The target is a PAS domain-containing protein from Aliivibrio: MTQNDIFTFMDSCPQPTLLTTIDGIMVYANSSYKEQIYFGQGDRLTPVIDNIIESSSSEPLIQANALYCKYLESLFLKNKKTTIKKELFYYKQYVTLRTIVSVDCDDYILLMISEEK

The starting binder is a nanobody, numbered sequentially along its chain: DVQLVESGGGLVQPGGSLRLSCAASGRTSSTKVMGWFRQAPGKEREFIGAINWIPGSTYYALSEKGRFTISRDNSKNTLYLQMNSLRPEDTAVYYCAAATRLAVGPERYYDYWGQGTLVTVSS

Folding the sequences together gives this model.
């Protein structure tokens, strides 16, 4: 698929959606992701998960959830098959989808996050 | 292959403004991201910001507090960096870079680099 295809798809998604390199560096995030998930506004130099862990200074629950997310990403990368997992952020449960998408012959991680209920 | 040539550097007083240009030529159709970096004497090269060539979305390093603006002229294959409220700390060689993949911050993702243009902000 092309860059325009994936960006247009992500912008049409109502749920938080993130595209990263295989190394976890942010490439694109839709508005829902920016508003609801990535509060730290970290730079584009460090993997997204690591930025969240580092910027969660007084939020132990956010850090614990981000560490679990990093673990799930590492498991996903072992076989790169689409995964659907349940993750808890504070009091709410989320369903997260991870999959590989090919954009102009390069592979990226697509993450989609849905609140349960 | 892509060739990048920066221009517009020079001497400017603190508080002043400067616009840098980066002209791209060659096989520019494969370029997905163009970015600006700078390197001060004795320091590592640092990311300033980048633009996805299509659709034109811009991204900035968090250390840039809104003083710098990246734009493009697609018809001229030219990238711009508008720098305002310049400080002596902004003295550096400014580099233009281009990537054939969708990545913005880490310099390892950029395949082509210009020779750089010197910006000096004298106190």

All structures and binding changes described here are computational predictions, and none has been confirmed by measurement.

When K32M in CDR1 and G105S in CDR3 are modeled in the first round, the complex is greatly destabilized, and the starting design remains the running best. Binder K32 forms a salt bridge with target D104, which neutral methionine cannot do, while binder G105 only grazes target R44 and L45. The variant has no reliable placement, so its contacts are unknown.

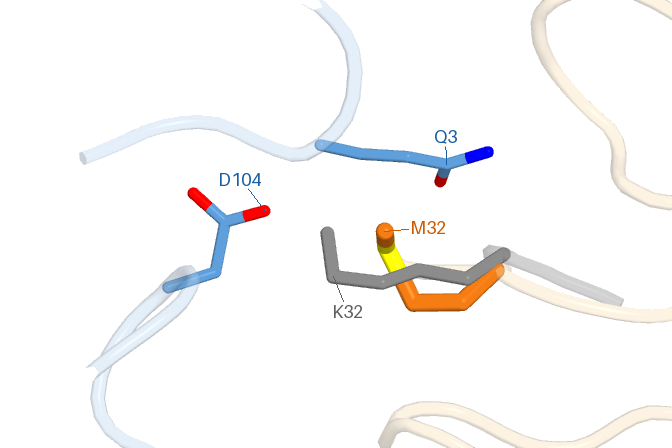
K32M laid onto the earlier pose near target Q3 and D104, with the old side chain gray, the new one orange and target residues blue. Each close-up shows one of several predicted models, with close polar atoms joined by dashes; a bond that most other predictions lack is treated as absent in the text.

Round two makes I54G and Y59F in CDR2: a better binder by prediction, and the new running best. Binder position 59 rests against target R44 with or without its hydroxyl. Position 54 gives up a backbone hydrogen bond to target Q3, but binder N52 now hydrogen-bonds to that helix residue and P55 packs against it. Glycine may let the loop settle differently, although neither substitution is tested alone.

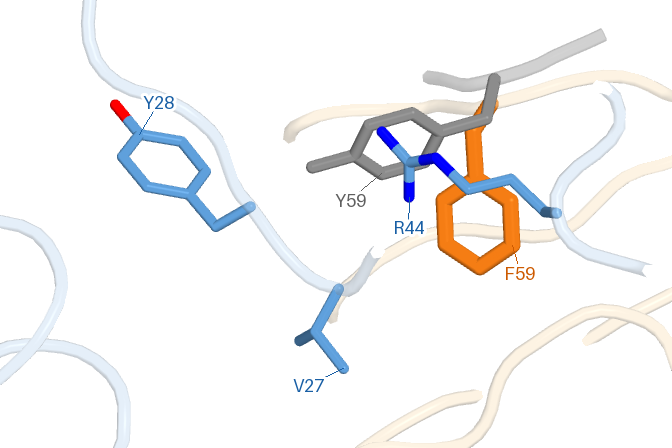
Y59F beside target V27, Y28 and R44.

V104W with P106F, in round three, seems to hurt predicted binding severely. In CDR3, V104 lies against target T21, I25 and V27, and P106 against target I25 and L45. No dependable pose emerges with the aromatic replacements, suggesting that hydrophobicity alone does not satisfy this largely nonpolar patch.

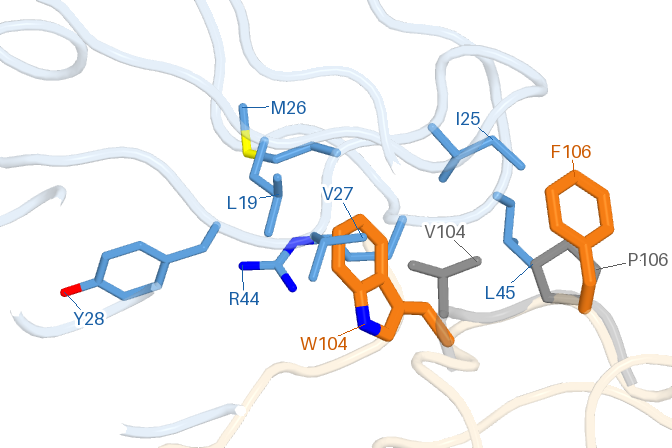
V104W and P106F laid onto the earlier pose, near target I25, V27 and L45.

Carrying K32Y and P106L in round four, the binder is predicted to hold the target far more weakly than the running best does. Tyrosine removes the charge facing target D104, and leucine replaces the rigid ring on target I25 and L45. Either loss could explain why no clear binding mode appears.

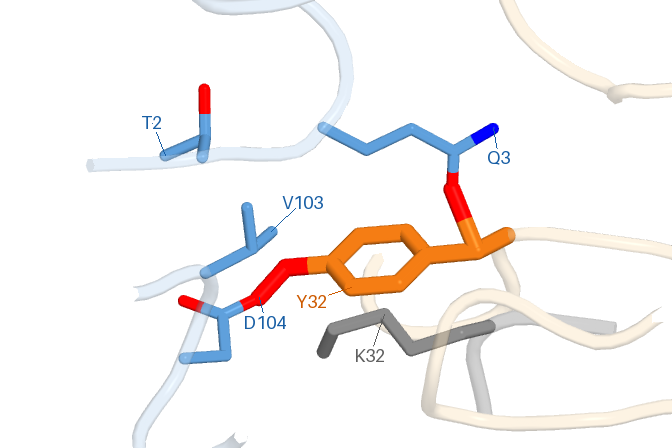
K32Y near target Q3, V103 and D104.

Round five introduces F59W and, in CDR3, T100H. Predicted affinity worsens. Tryptophan still meets target R44, and framework F47 gains contact with target L45, while histidine loses threonine's marginal contact with target D106. These small differences do not readily explain the decline.

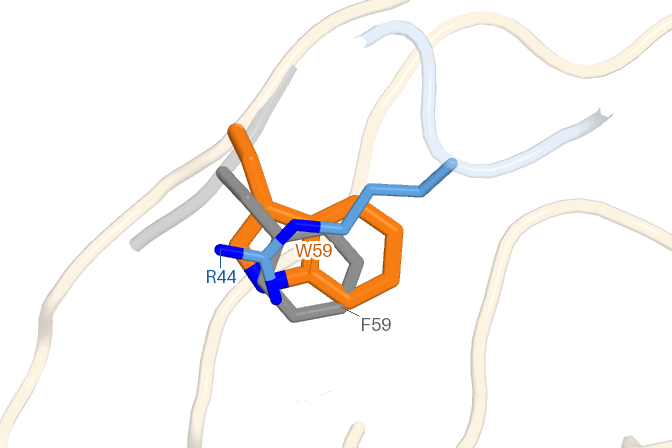
F59W beside target R44.

When F59M and G105L are modeled in round six, the complex is strongly destabilized and its geometry becomes uncertain. In the running best, binder G105 and target R44 share a backbone-to-backbone hydrogen bond. A leucine side chain may obstruct so close an approach, while methionine removes the aromatic ring lying on the same arginine.

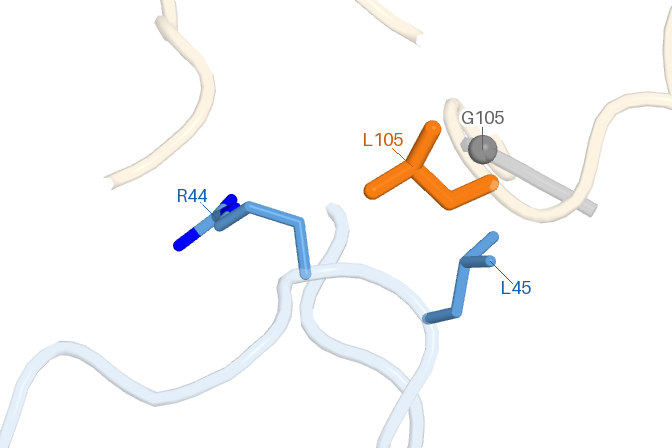
G105L near target R44 and L45.

Round seven makes F59Y and P106S: a much worse binder by prediction, with no trustworthy pose. Tyrosine at binder position 59 already packs against target R44 in the starting design. Suspicion therefore leans, without proof, toward serine, a small polar substitute for the proline on target I25 and L45.

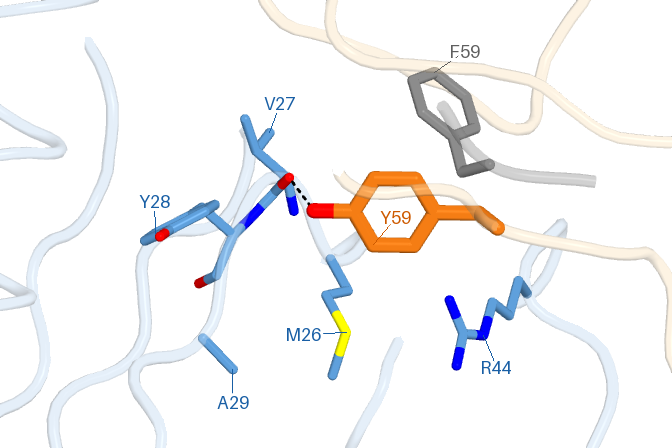
F59Y near target M26, V27, Y28 and R44.

The CDR2 pair G54E and S57K, in round eight, appears to hurt modeled binding. Binder E54 regains the backbone hydrogen bond to target Q3, and F47 reaches target L45. However, binder N52 loses its bond to Q3, and P55 leaves target Q3 and F7. Whereas binder S57 merely brushes F7, the new lysine sits near target K34, where like charges probably repel.

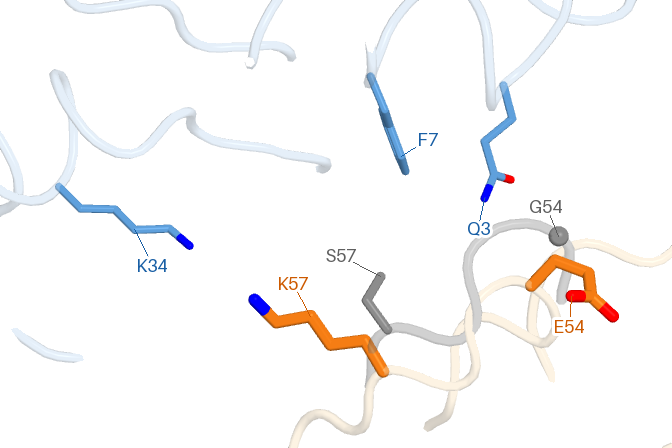
G54E and S57K with target Q3, F7 and K34.

With V104F and P106Q in round nine, the computed interaction is weaker than that of the running best. Phenylalanine keeps target V27 but trades T21 and I25 for M26 and R44. Glutamine preserves the packing on target I25 and L45 and hydrogen-bonds to the L45 backbone. Although binder K32 and G54 gain backbone bonds to target Q3, binder F59 and G105 lose their hold on target R44, and framework L62 leaves target D43. The new side chains seem to fit at their neighbors' expense.

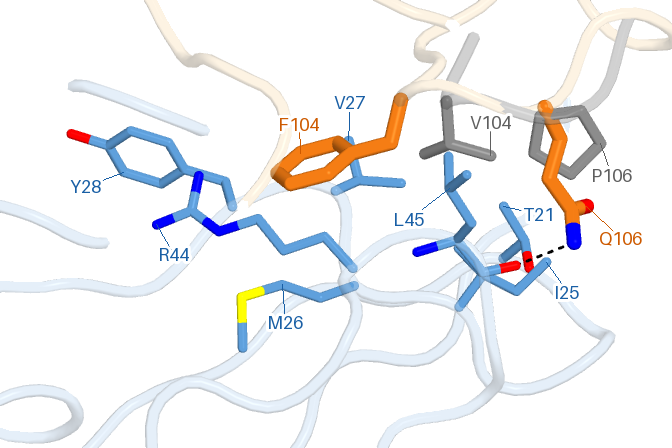
V104F and P106Q among target I25, M26, V27, R44 and L45.

Round ten brings N52T in CDR2 and R108N in CDR3. Expected affinity falls sharply, and the binder cannot be placed with confidence. Shorter, branched threonine may miss the hydrogen bond that N52 makes to target Q3, and asparagine cannot reproduce the salt bridge from binder R108 to target D23.

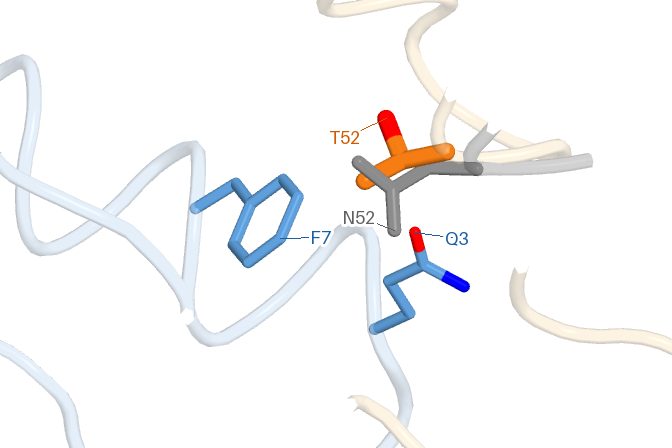
N52T beside target Q3 and F7.

Modeling F59K and L102H in round eleven greatly destabilizes the complex, leaving no credible pose. In CDR3, L102 nestles among target Q3, V27, V103 and Y108, with a backbone hydrogen bond to Y108. Histidine is plausibly too polar for this site, and lysine would put a positive charge beside target R44.

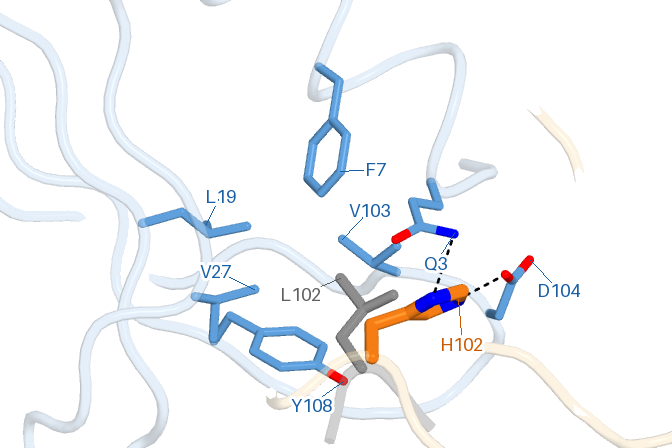
L102H among target Q3, F7, V27, V103 and Y108.

Round twelve makes V33P in CDR1 and L102I: a worse binder by prediction. Isoleucine retains leucine's partners and backbone bond, while proline loses valine's faint contact with target Q3. Elsewhere, binder P55 parts from Q3, and binder V104 exchanges target T21 and I25 for R44. Either substitution may have shifted the loops.

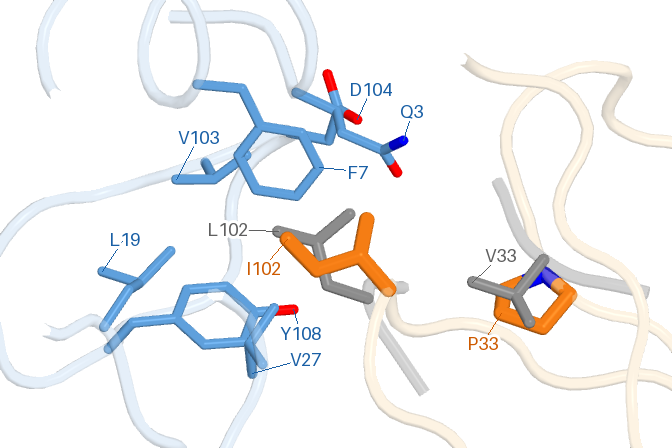
L102I and V33P near target Q3, V27, V103 and Y108.

In round thirteen, L102H with G105E seems very damaging to predicted binding, and no convincing arrangement is found. Histidine again replaces leucine in a mostly nonpolar site, while glutamate adds bulk where the binder backbone meets target R44. Any attraction to that arginine is apparently insufficient to compensate.

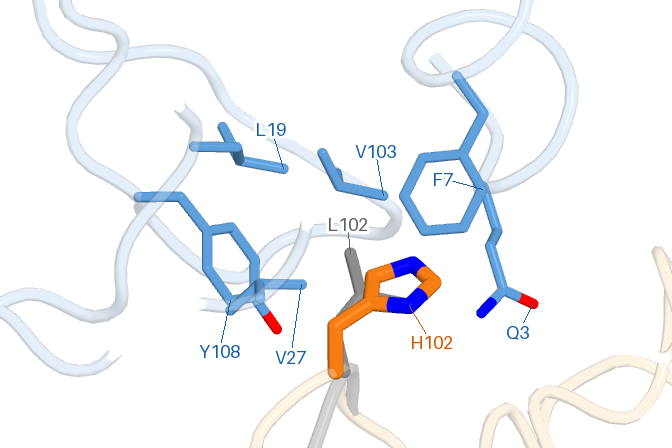
L102H laid onto the earlier pose, near target F7, V27 and Y108.

Bearing F59Y and P106G in round fourteen, the binder is expected to interact far more weakly than the running best, and its position is unresolved. Tyrosine restores the starting residue beside target R44. Glycine is the likelier cause, since it loosens CDR3 and offers no side chain to target I25 and L45.

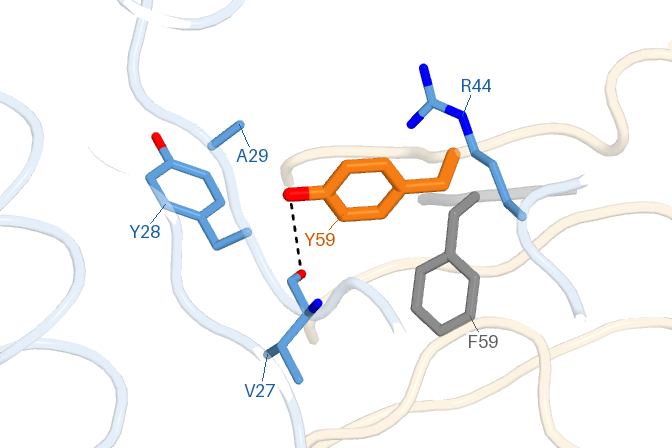
F59Y near target V27, Y28, A29 and R44.

Round fifteen introduces F59L and L102W. Computed affinity drops steeply, without a reliable pose. Tryptophan may be too large for leucine's place between target V27 and Y108, and binder position 59 simultaneously loses the flat ring it presents to target R44.

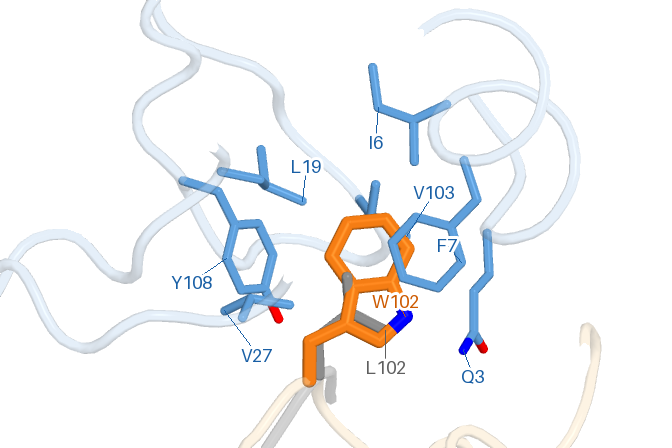
L102W among target F7, L19, V27 and Y108.

When K32Q and Y109E are modeled in round sixteen, the complex is severely destabilized and poorly defined. Glutamine forfeits the salt bridge to target D104. In CDR3, Y109 leans on target T21 and hydrogen-bonds to target D23, so glutamate would replace a donor with a potentially repulsive negative charge.

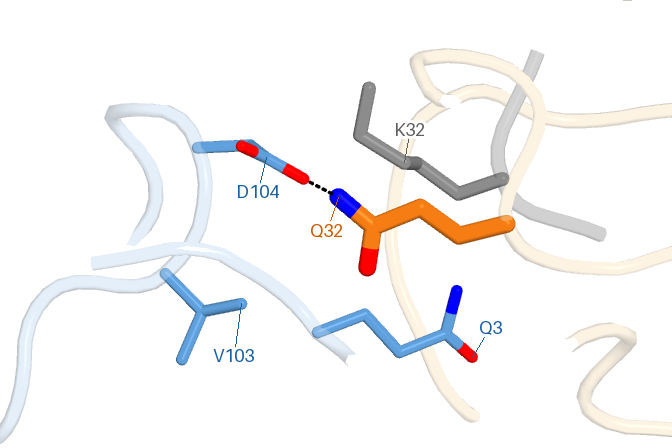
K32Q near target Q3, V103 and D104.

P55A in CDR2 with V104P, in round seventeen, seems to help predicted binding greatly, and both are carried into the new running best. Alanine only skims target Q3, where proline lay against Q3 and F7. Binder P104 keeps valine's contacts with target T21, I25 and V27 and adds R44. Binder L102 exchanges target V103 for F7, and framework F47 meets target L45. Proline may hold CDR3 in a complementary shape, though the two substitutions' contributions cannot be separated.

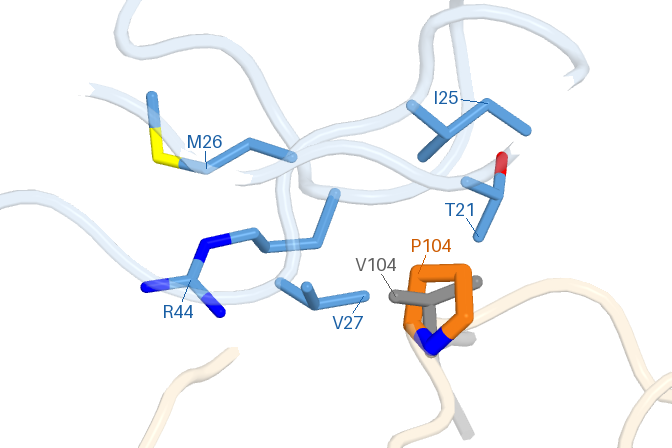
V104P among target T21, I25, V27 and R44.

Carrying A55V and Y109R in round eighteen, the binder has a far weaker predicted interaction than the running best, and no settled pose. Binder Y109 now hydrogen-bonds to both target T21 and D23, a geometry arginine may not reproduce despite its complementary charge. Valine also adds bulk near target Q3.

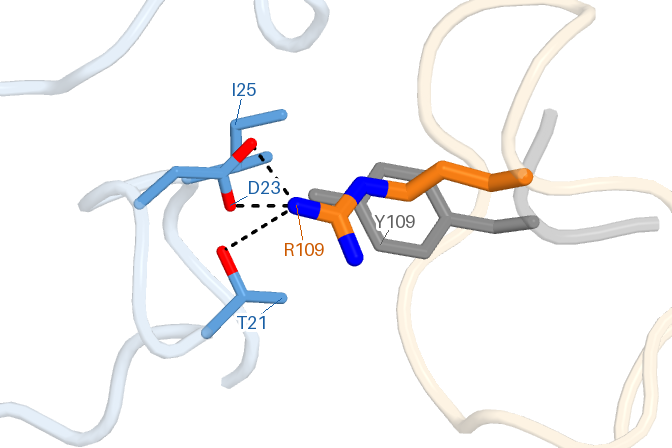
Y109R beside target T21, D23 and I25.

Round nineteen brings F59P and Y109V. Predicted affinity worsens greatly, and the new contacts cannot be assigned. Valine lacks the hydroxyl to bond with target T21 and D23, while proline removes the aromatic contact with target R44 and may distort the binder backbone.

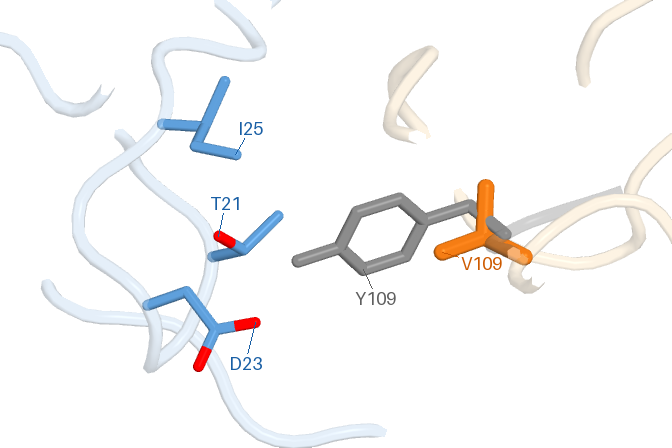
Y109V laid onto the earlier pose, beside target T21, D23 and I25.

The best design overall comes from round seventeen, carries I54G, P55A, Y59F and V104P, and is predicted to bind far better than the start: DVQLVESGGGLVQPGGSLRLSCAASGRTSSTKVMGWFRQAPGKEREFIGAINWGAGSTFYALSEKGRFTISRDNSKNTLYLQMNSLRPEDTAVYYCAAATRLAPGPERYYDYWGQGTLVTVSS

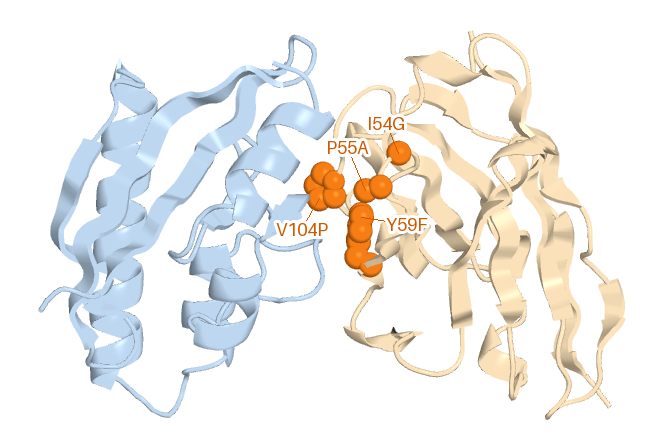
The whole final complex, with the target pale blue, the binder pale orange and side chains that differ from the start as orange spheres.

The predictions favor a binder whose CDR3 presents compact, nonpolar residues. Leucine at 102 fits among target Q3, F7, V27 and Y108, and prolines at 104 and 106 cover the patch around target I25, V27 and L45. Between them, glycine at 105 bonds to the backbone of target R44.

Around this core, they favor positive charges at binder positions 32 and 108, facing target D104 and D23, tyrosine at 109 for target T21 and D23, and asparagine at 52 for target Q3. Phenylalanine at 59 and framework F47 and L62 cover the target loop from G42 to L45, while binder positions 54 and 55 can stay small.

They disfavor large aromatics at binder positions 102, 104 and 106, histidine at 102, added side chains at 105, loss of proline at 106 or tyrosine at 109, broken salt bridges, and lysines near target K34 or R44. Because every substitution is made in a pair, these preferences for individual positions remain inferences.